# Reading the interface of a minibinder for AseR

The binder covers a largely helical surface of AseR, a bacterial HTH-type transcriptional repressor. Leucines and phenylalanines from near the target's N-terminus and from a later helix form a greasy patch, bordered by polar and charged side chains. The 75-residue minibinder lays its first and third helices against this surface.

Target sequence: MDELLSLFKALSDETRLRIVKLLENGELCVCHLVAAVNMSQPKVSFHLKALKEAGLVKDRREGKWMHYRLNESDLFKRLLFLSIADRVTEEEMADDRRRLEAFMASRAEELPDVSAGCCAGA

Starting binder: GEEEIERRLFFILLITAFAIAVFKKYPDEDVEEAFEKMAEEVEEITDPEKSEAVRSLLEKFRPVIREDIEEKKRQ

Predicted starting complex, target first:
């Protein structure tokens, strides 16, 4: 019971639901999430910490950059994330997607020969 | 606002828990019977918007549950 309450509390926030949705297709760097949700990095990091403490995301350090992915360690979590992805619509995420795309395009323009997978030059 | 988010989250958690509870009643080789049972219980939902949402989501669960069963066989 305590685990379910912990999951509910961690997910009972619009920003955290949007972060989970953004991660539906795989790992993202913290800078991509900051750009997409249009918040300061400390505020996004606070949300990511809350999700990590609830066991909903995992982090991975690559150099000086933190990457995050959904914690799909069991069937319940995999179905939970699929349910979130289904119930948070692409229409609701339209601005997040546009900001992410704009961020990736501007990074590619500044660093044309570098893969735009993370916060290069930050 | 927050009431809508919490209501949506309750719905999400209920559907997820329902699917898990049904599948726990069936051995892995009877997964198609579990899918049939879930479909039958969705028919009992009288609110057409909720019934459609649950039906659609359960169809998305199907391949994920099948992959989980196959993954367990490889371990």
């Amino acid at each position: 019971m305590d685990e379910l309450l912990s999951l509910f509390k961690a997910l009972s926030d619009e920003t955290r639901l949007r972060i989970v949705k953004l991660l539906e297709n795989g790992e993202l760097c913290v800078c991509h999430l900051v750009a997409a949700v249009n918040m300061s990095q400390p505020k996004v990091s606070f949300h990511l910490k809350a999700l990590k403490e609830a066991g909903l995301v995992k982090d991975r350090r690559e150099g000086k950059w933190m990457h995050y992915r959904l914690n799909e360690s069991d069937l319940f979590k995999r179905l939970l994330f699929l349910s979130i992805a289904d119930r948070v619509t692409e229409e609701e995420m339209a601005d997040d997607r546009r900001r992410l795309e704009a961020f990736m395009a501007s990074r590619a323009e500044e660093l044309p020969d570098v893969s735009a997978g993370c916060c290069a030059g930050a | 606002g927050e009431e809508e988010i919490e209501r949506r989250l309750f719905f999400i958690l209920l559907i997820t828990a329902f699917a898990i509870a049904v599948f726990k009643k069936y051995p892995d080789e009877d997964v198609e019977e579990a899918f049939e049972k879930m479909a039958e219980e969705v028919e009992e939902i009288t609110d057409p918007e909720k019934s459609e949402a649950v039906r659609s989501l359960l169809e998305k669960f199907r391949p994920v549950i099948r992959e989980d069963i196959e993954e367990k066989k490889r371990q």

Every structure and binding outcome here comes from computation, and none is measured. Each mutant is compared with the running best, initially the starting binder. All edits are in the binder.

## F61M

Problem: Is F61M, in helix 3, harmful or helpful to the complex with the target?

Solution: Very harmful, by prediction, so F61 stays. Both phenylalanine and methionine rest against the target's L79 and L82, and the contacts alone do not explain the drop. A rigid ring may fill this space better than a flexible chain.

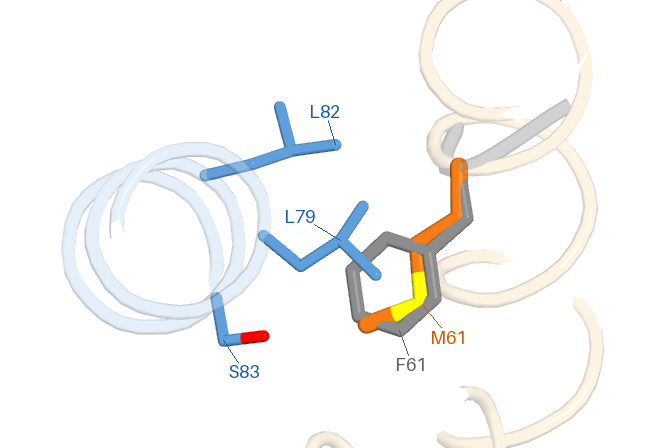
F61M beside target L79, L82 and S83, with the old side chain gray, the new one orange and target residues blue. Dashes in these pictures mark polar contacts in a single prediction; the text counts only contacts that most of the models share.

## F11V

Problem: How does F11V, in helix 1, alter the way the binder recognises the target?

Solution: Predicted recognition worsens sharply, and the edit is dropped. F11 lies against the target's R87, whereas the valine mutant cannot be placed reliably on the target. An aromatic ring offers arginine a broad face, which short, branched valine probably cannot replace.

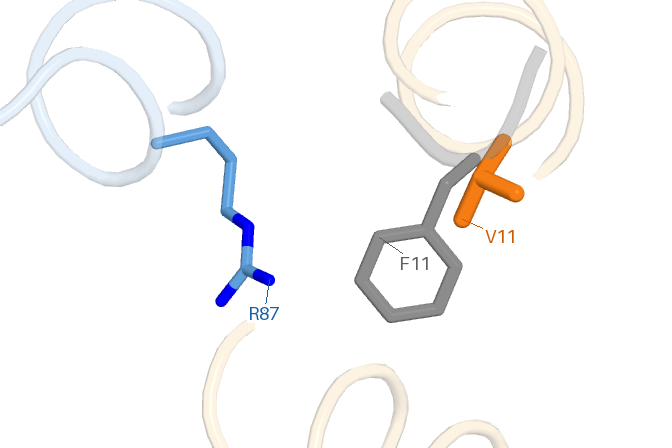
F11V with target R87.

## A53G

Problem: Is A53G, in helix 3, worth making?

Solution: Probably not; binding is predicted to fall steeply. A53 only grazes the target's R87, yet with glycine the model finds no dependable arrangement of the complex. So slight a contact explains little. Glycine may instead loosen the helix, which alanine tends to stabilise.

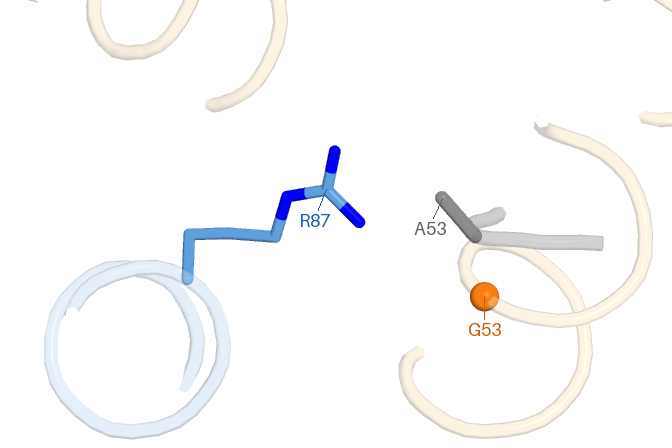
A53G near target R87.

## I65T

Problem: Does I65T, in helix 3, harm or help the complex?

Solution: It is predicted to do substantial harm, so I65 remains. Isoleucine sits against the target's L79, while the threonine mutant has no trustworthy docked position. Threonine keeps the branching but is smaller and carries a hydroxyl, likely a poor match for a leucine surface.

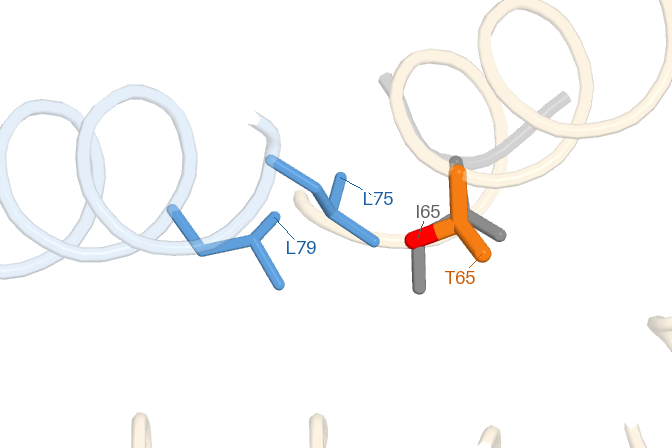
I65T beside target L75 and L79.

## L57M

Problem: How does L57M, in helix 3, affect recognition of the target?

Solution: Recognition is predicted to be much worse, and L57 stays. Leucine touches the target's S83 and D86; methionine keeps these and reaches L82. Elsewhere, binder L13 gains target L80, while binder I5 loses target S12. Extra reach brings no benefit here, perhaps because leucine's compact shape seats the binder better.

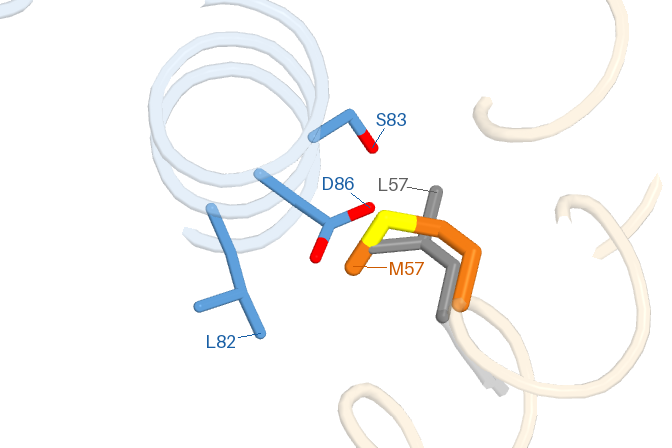
L57M with target L82, S83 and D86.

## L57H

Problem: Is L57H, in helix 3, worth adopting?

Solution: Probably not; a fall in binding is expected. Histidine retains leucine's contacts with the target's S83 and D86, adds R87, and hydrogen-bonds to S83. However, binder T16 loses its own hydrogen bond to S83, and binder I5 and K60 slip away from target S12 and L82, respectively. The new bond seems to displace an existing one. As with methionine, departing from leucine may disturb the wider fit.

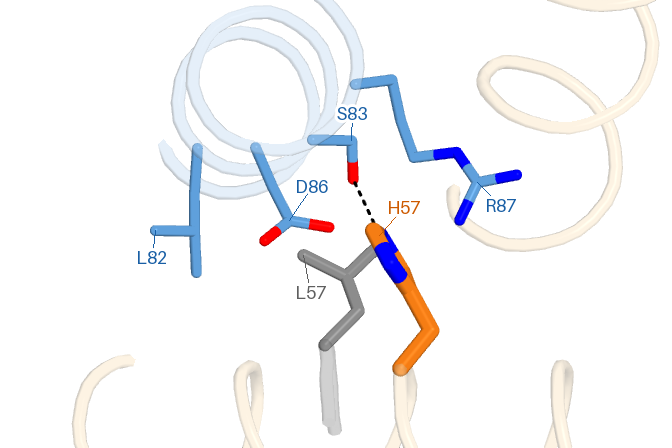
L57H among target L82, S83, D86 and R87.

## L9T

Problem: Is L9T, in helix 1, harmful or helpful to the complex?

Solution: Helpful, by prediction, and this mutant becomes the running best. L9 touches the target's F8, L11 and S12. Threonine gives up S12, keeps F8 and L11, and forms a hydrogen bond to the backbone of L11. Binder I5 also gains target D13 and binder L13 gains target L7, although binder K60 loses target L82.

Threonine plausibly suits this spot, where a target helix gives way to a loop, because it can satisfy a backbone group while still offering a methyl to greasy neighbours.

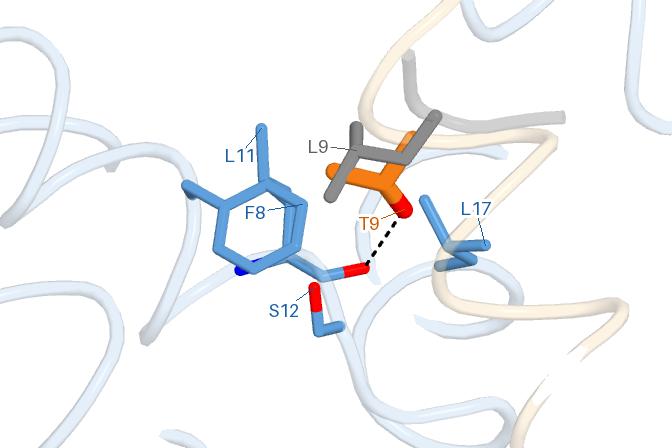
L9T with target F8, L11, S12 and L17.

## K60M

Problem: With T9 in place, how does K60M, in helix 3, alter recognition?

Solution: Modelled recognition deteriorates greatly, so K60 is retained. Lysine forms a salt bridge with the target's D86. Methionine still touches D86 but has no charge to pair with it, and that loss is the likely cost.

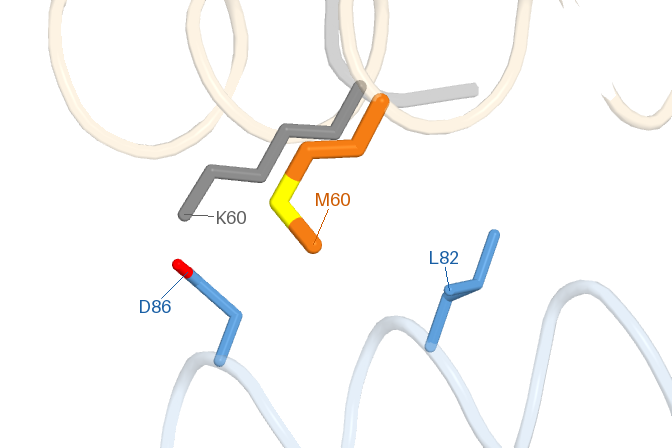
K60M beside target L82 and D86.

## F61M with T9 present

Problem: Is F61M worth making now that the running best carries T9?

Solution: Probably not; binding is predicted to fall, though less steeply than in the starting binder. Methionine again preserves phenylalanine's contacts with the target's L79 and L82. Any difference in fit is too subtle for those contacts to reveal, and F61 stays.

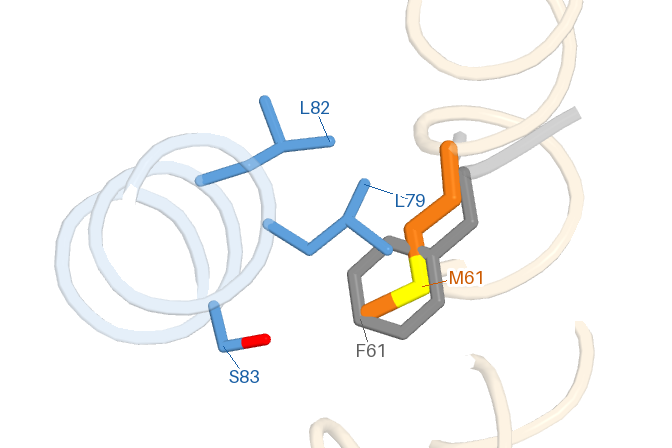
F61M with target L79, L82 and S83.

## K60W

Problem: Does K60W, in helix 3, harm or help the complex?

Solution: The prediction is severe harm, and the edit is discarded. Lysine's salt bridge to the target's D86 is impossible for tryptophan, and the mutant yields no credible bound structure. Bulk may contribute, but slender methionine also fares badly, pointing to the missing positive charge as the shared cause.

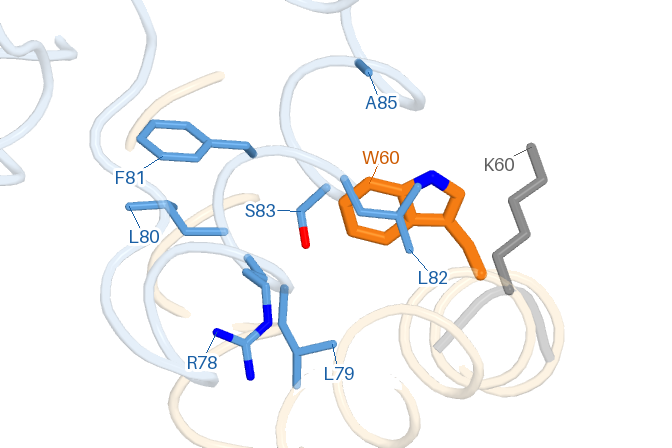
K60W laid onto the earlier design's pose, with target residues including L79, L82 and S83.

## A19D

Problem: How does A19D, in helix 1, change the way the binder recognises the target?

Solution: Predicted recognition is far poorer, so A19 remains. Alanine just brushes the target's L79; with aspartate, the binder's placement becomes uncertain. A carboxylate this close to a leucine would probably lose water without finding a partner. Even a marginal contact can limit which side chains fit.

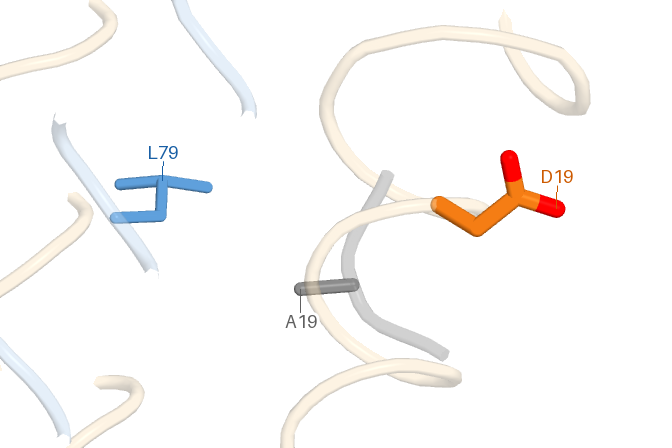
A19D laid onto the earlier design's pose, near target L79.

## D68L

Problem: Is D68L, in helix 3, worth making?

Solution: Probably not; a large loss of binding is predicted. D68 leans on the target's L75 and forms a salt bridge with R78, while the leucine mutant has no convincing docked arrangement. Leucine might suit L75, but it cannot balance R78, suggesting that charge matters more at this edge.

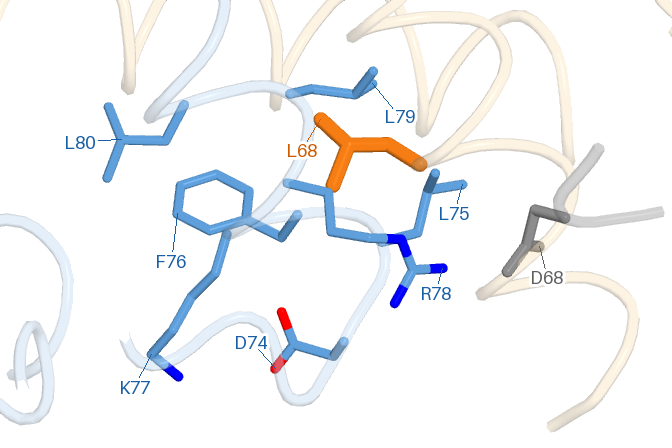
D68L laid onto the earlier design's pose, with target residues including L75, R78 and L79.

## S51R

Problem: Is S51R, in helix 3, harmful or helpful to the complex?

Solution: Helpful, according to the prediction, and the running best now carries both T9 and R51. Neither serine nor arginine makes a lasting contact with the target, so the interface does not explain the gain. Arginine favours helices more than serine does and might steady the binder, but that is conjecture.

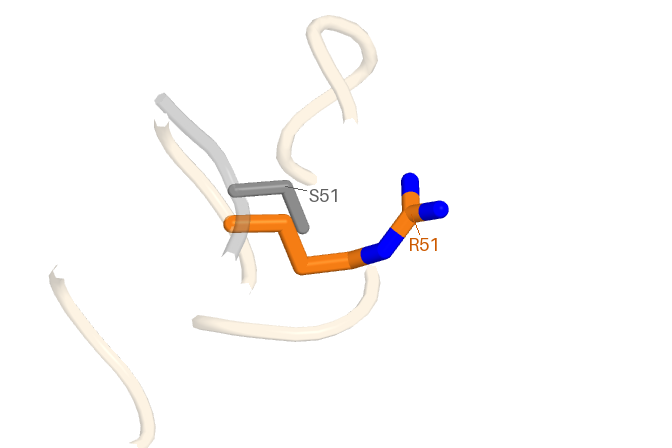
S51R, with no target residue close enough to be drawn.

## G1S

Problem: How does G1S, at the binder's N-terminus, alter recognition?

Solution: Predicted recognition is essentially unchanged, and the running best keeps G1. This loop position has no persistent target contact as either glycine or serine, consistent with a free end that tolerates a small change.

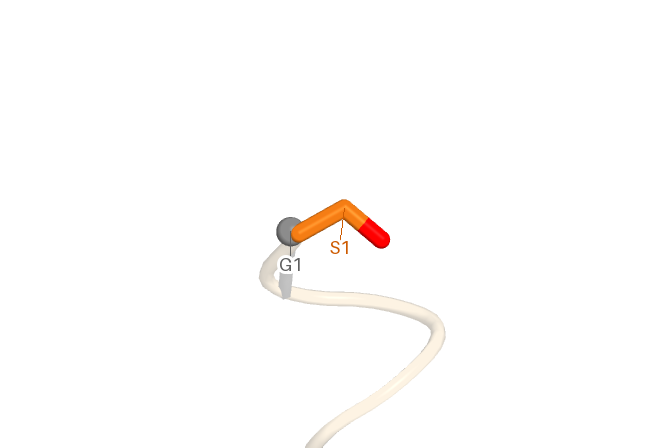
G1S, with no target residue near enough to show.

## I65E

Problem: Is I65E, in helix 3, worth adopting?

Solution: Probably not; binding is expected to drop sharply. In the running best, I65 nestles against the target's L75 and L79, whereas the glutamate mutant cannot be docked with confidence. Together with I65T, this suggests that the position needs a nonpolar side chain, even with the target's positive R78 nearby.

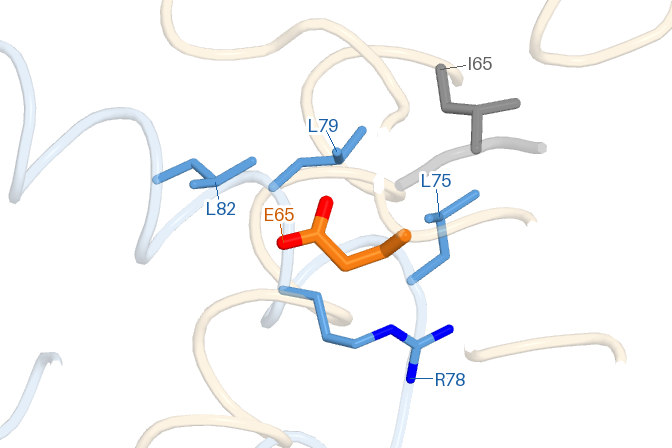
I65E laid onto the earlier design's pose, with target L75, R78, L79 and L82.

## F61M with T9 and R51 present

Problem: In a binder carrying T9 and R51, is F61M harmful or helpful?

Solution: Neither; it is predicted to be roughly neutral, and the running best keeps F61. Methionine holds the same contacts with the target's L79 and L82. Target L82 gains binder K60 as a neighbour but loses binder V64. The same edit thus ranges from very costly to neutral across backgrounds, for reasons the contacts leave unclear, and never improves on phenylalanine.

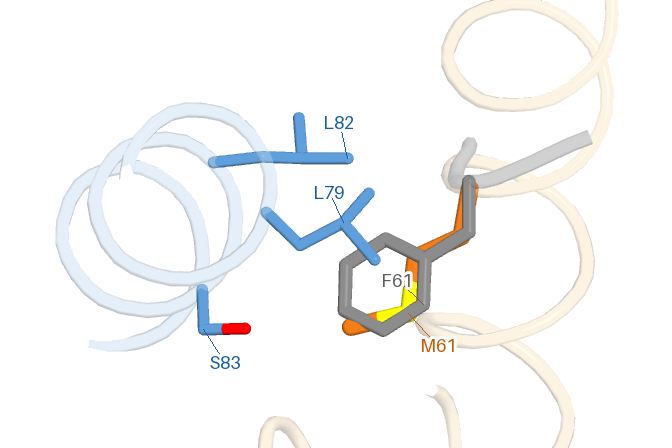
F61M alongside target L79, L82 and S83.

## What this target wants from a binder

The best design overall combines L9T and S51R. It is predicted to bind far better than the starting binder, with a confidently modelled interface.

Final binder: GEEEIERRTFFILLITAFAIAVFKKYPDEDVEEAFEKMAEEVEEITDPEKREAVRSLLEKFRPVIREDIEEKKRQ

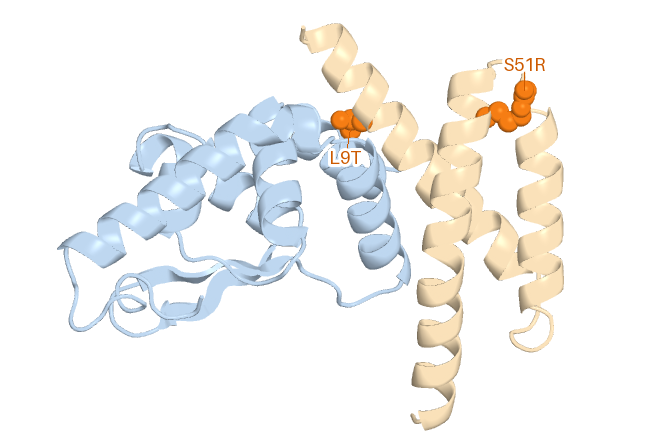
The whole final complex, with the target pale blue, the binder pale orange and side chains that differ from the start as orange spheres.

The predictions favour nonpolar coverage of the target's L75, F76, L79, L80 and L82, supplied by binder I20, F23, F61, V64 and I65, along with T16, which also hydrogen-bonds to target S83. Binder I12 and L13 extend this cover towards target I84 and F8. Among the positions edited, the models prefer isoleucine at 65, alanine at 19 and leucine at 57, with phenylalanine the safer choice at 61.

Around the rim, they favour matched chemistry: positive K60 against target D86, negative D68 against target R78, aromatic F11 against target R87, and small, polar T9 bonding to the backbone of target L11. Binder R8, left unedited, pairs with target E92 and bonds to the backbone of R87. Away from direct contact, arginine is preferred to serine at binder position 51.

The predictions argue against polar or charged replacements facing target L79, greasy replacements for the salt-bridging residues at 60 and 68, shrinking F11, and glycine at 53. A new contact is no guarantee of better predicted binding, especially when it comes at the expense of an existing one.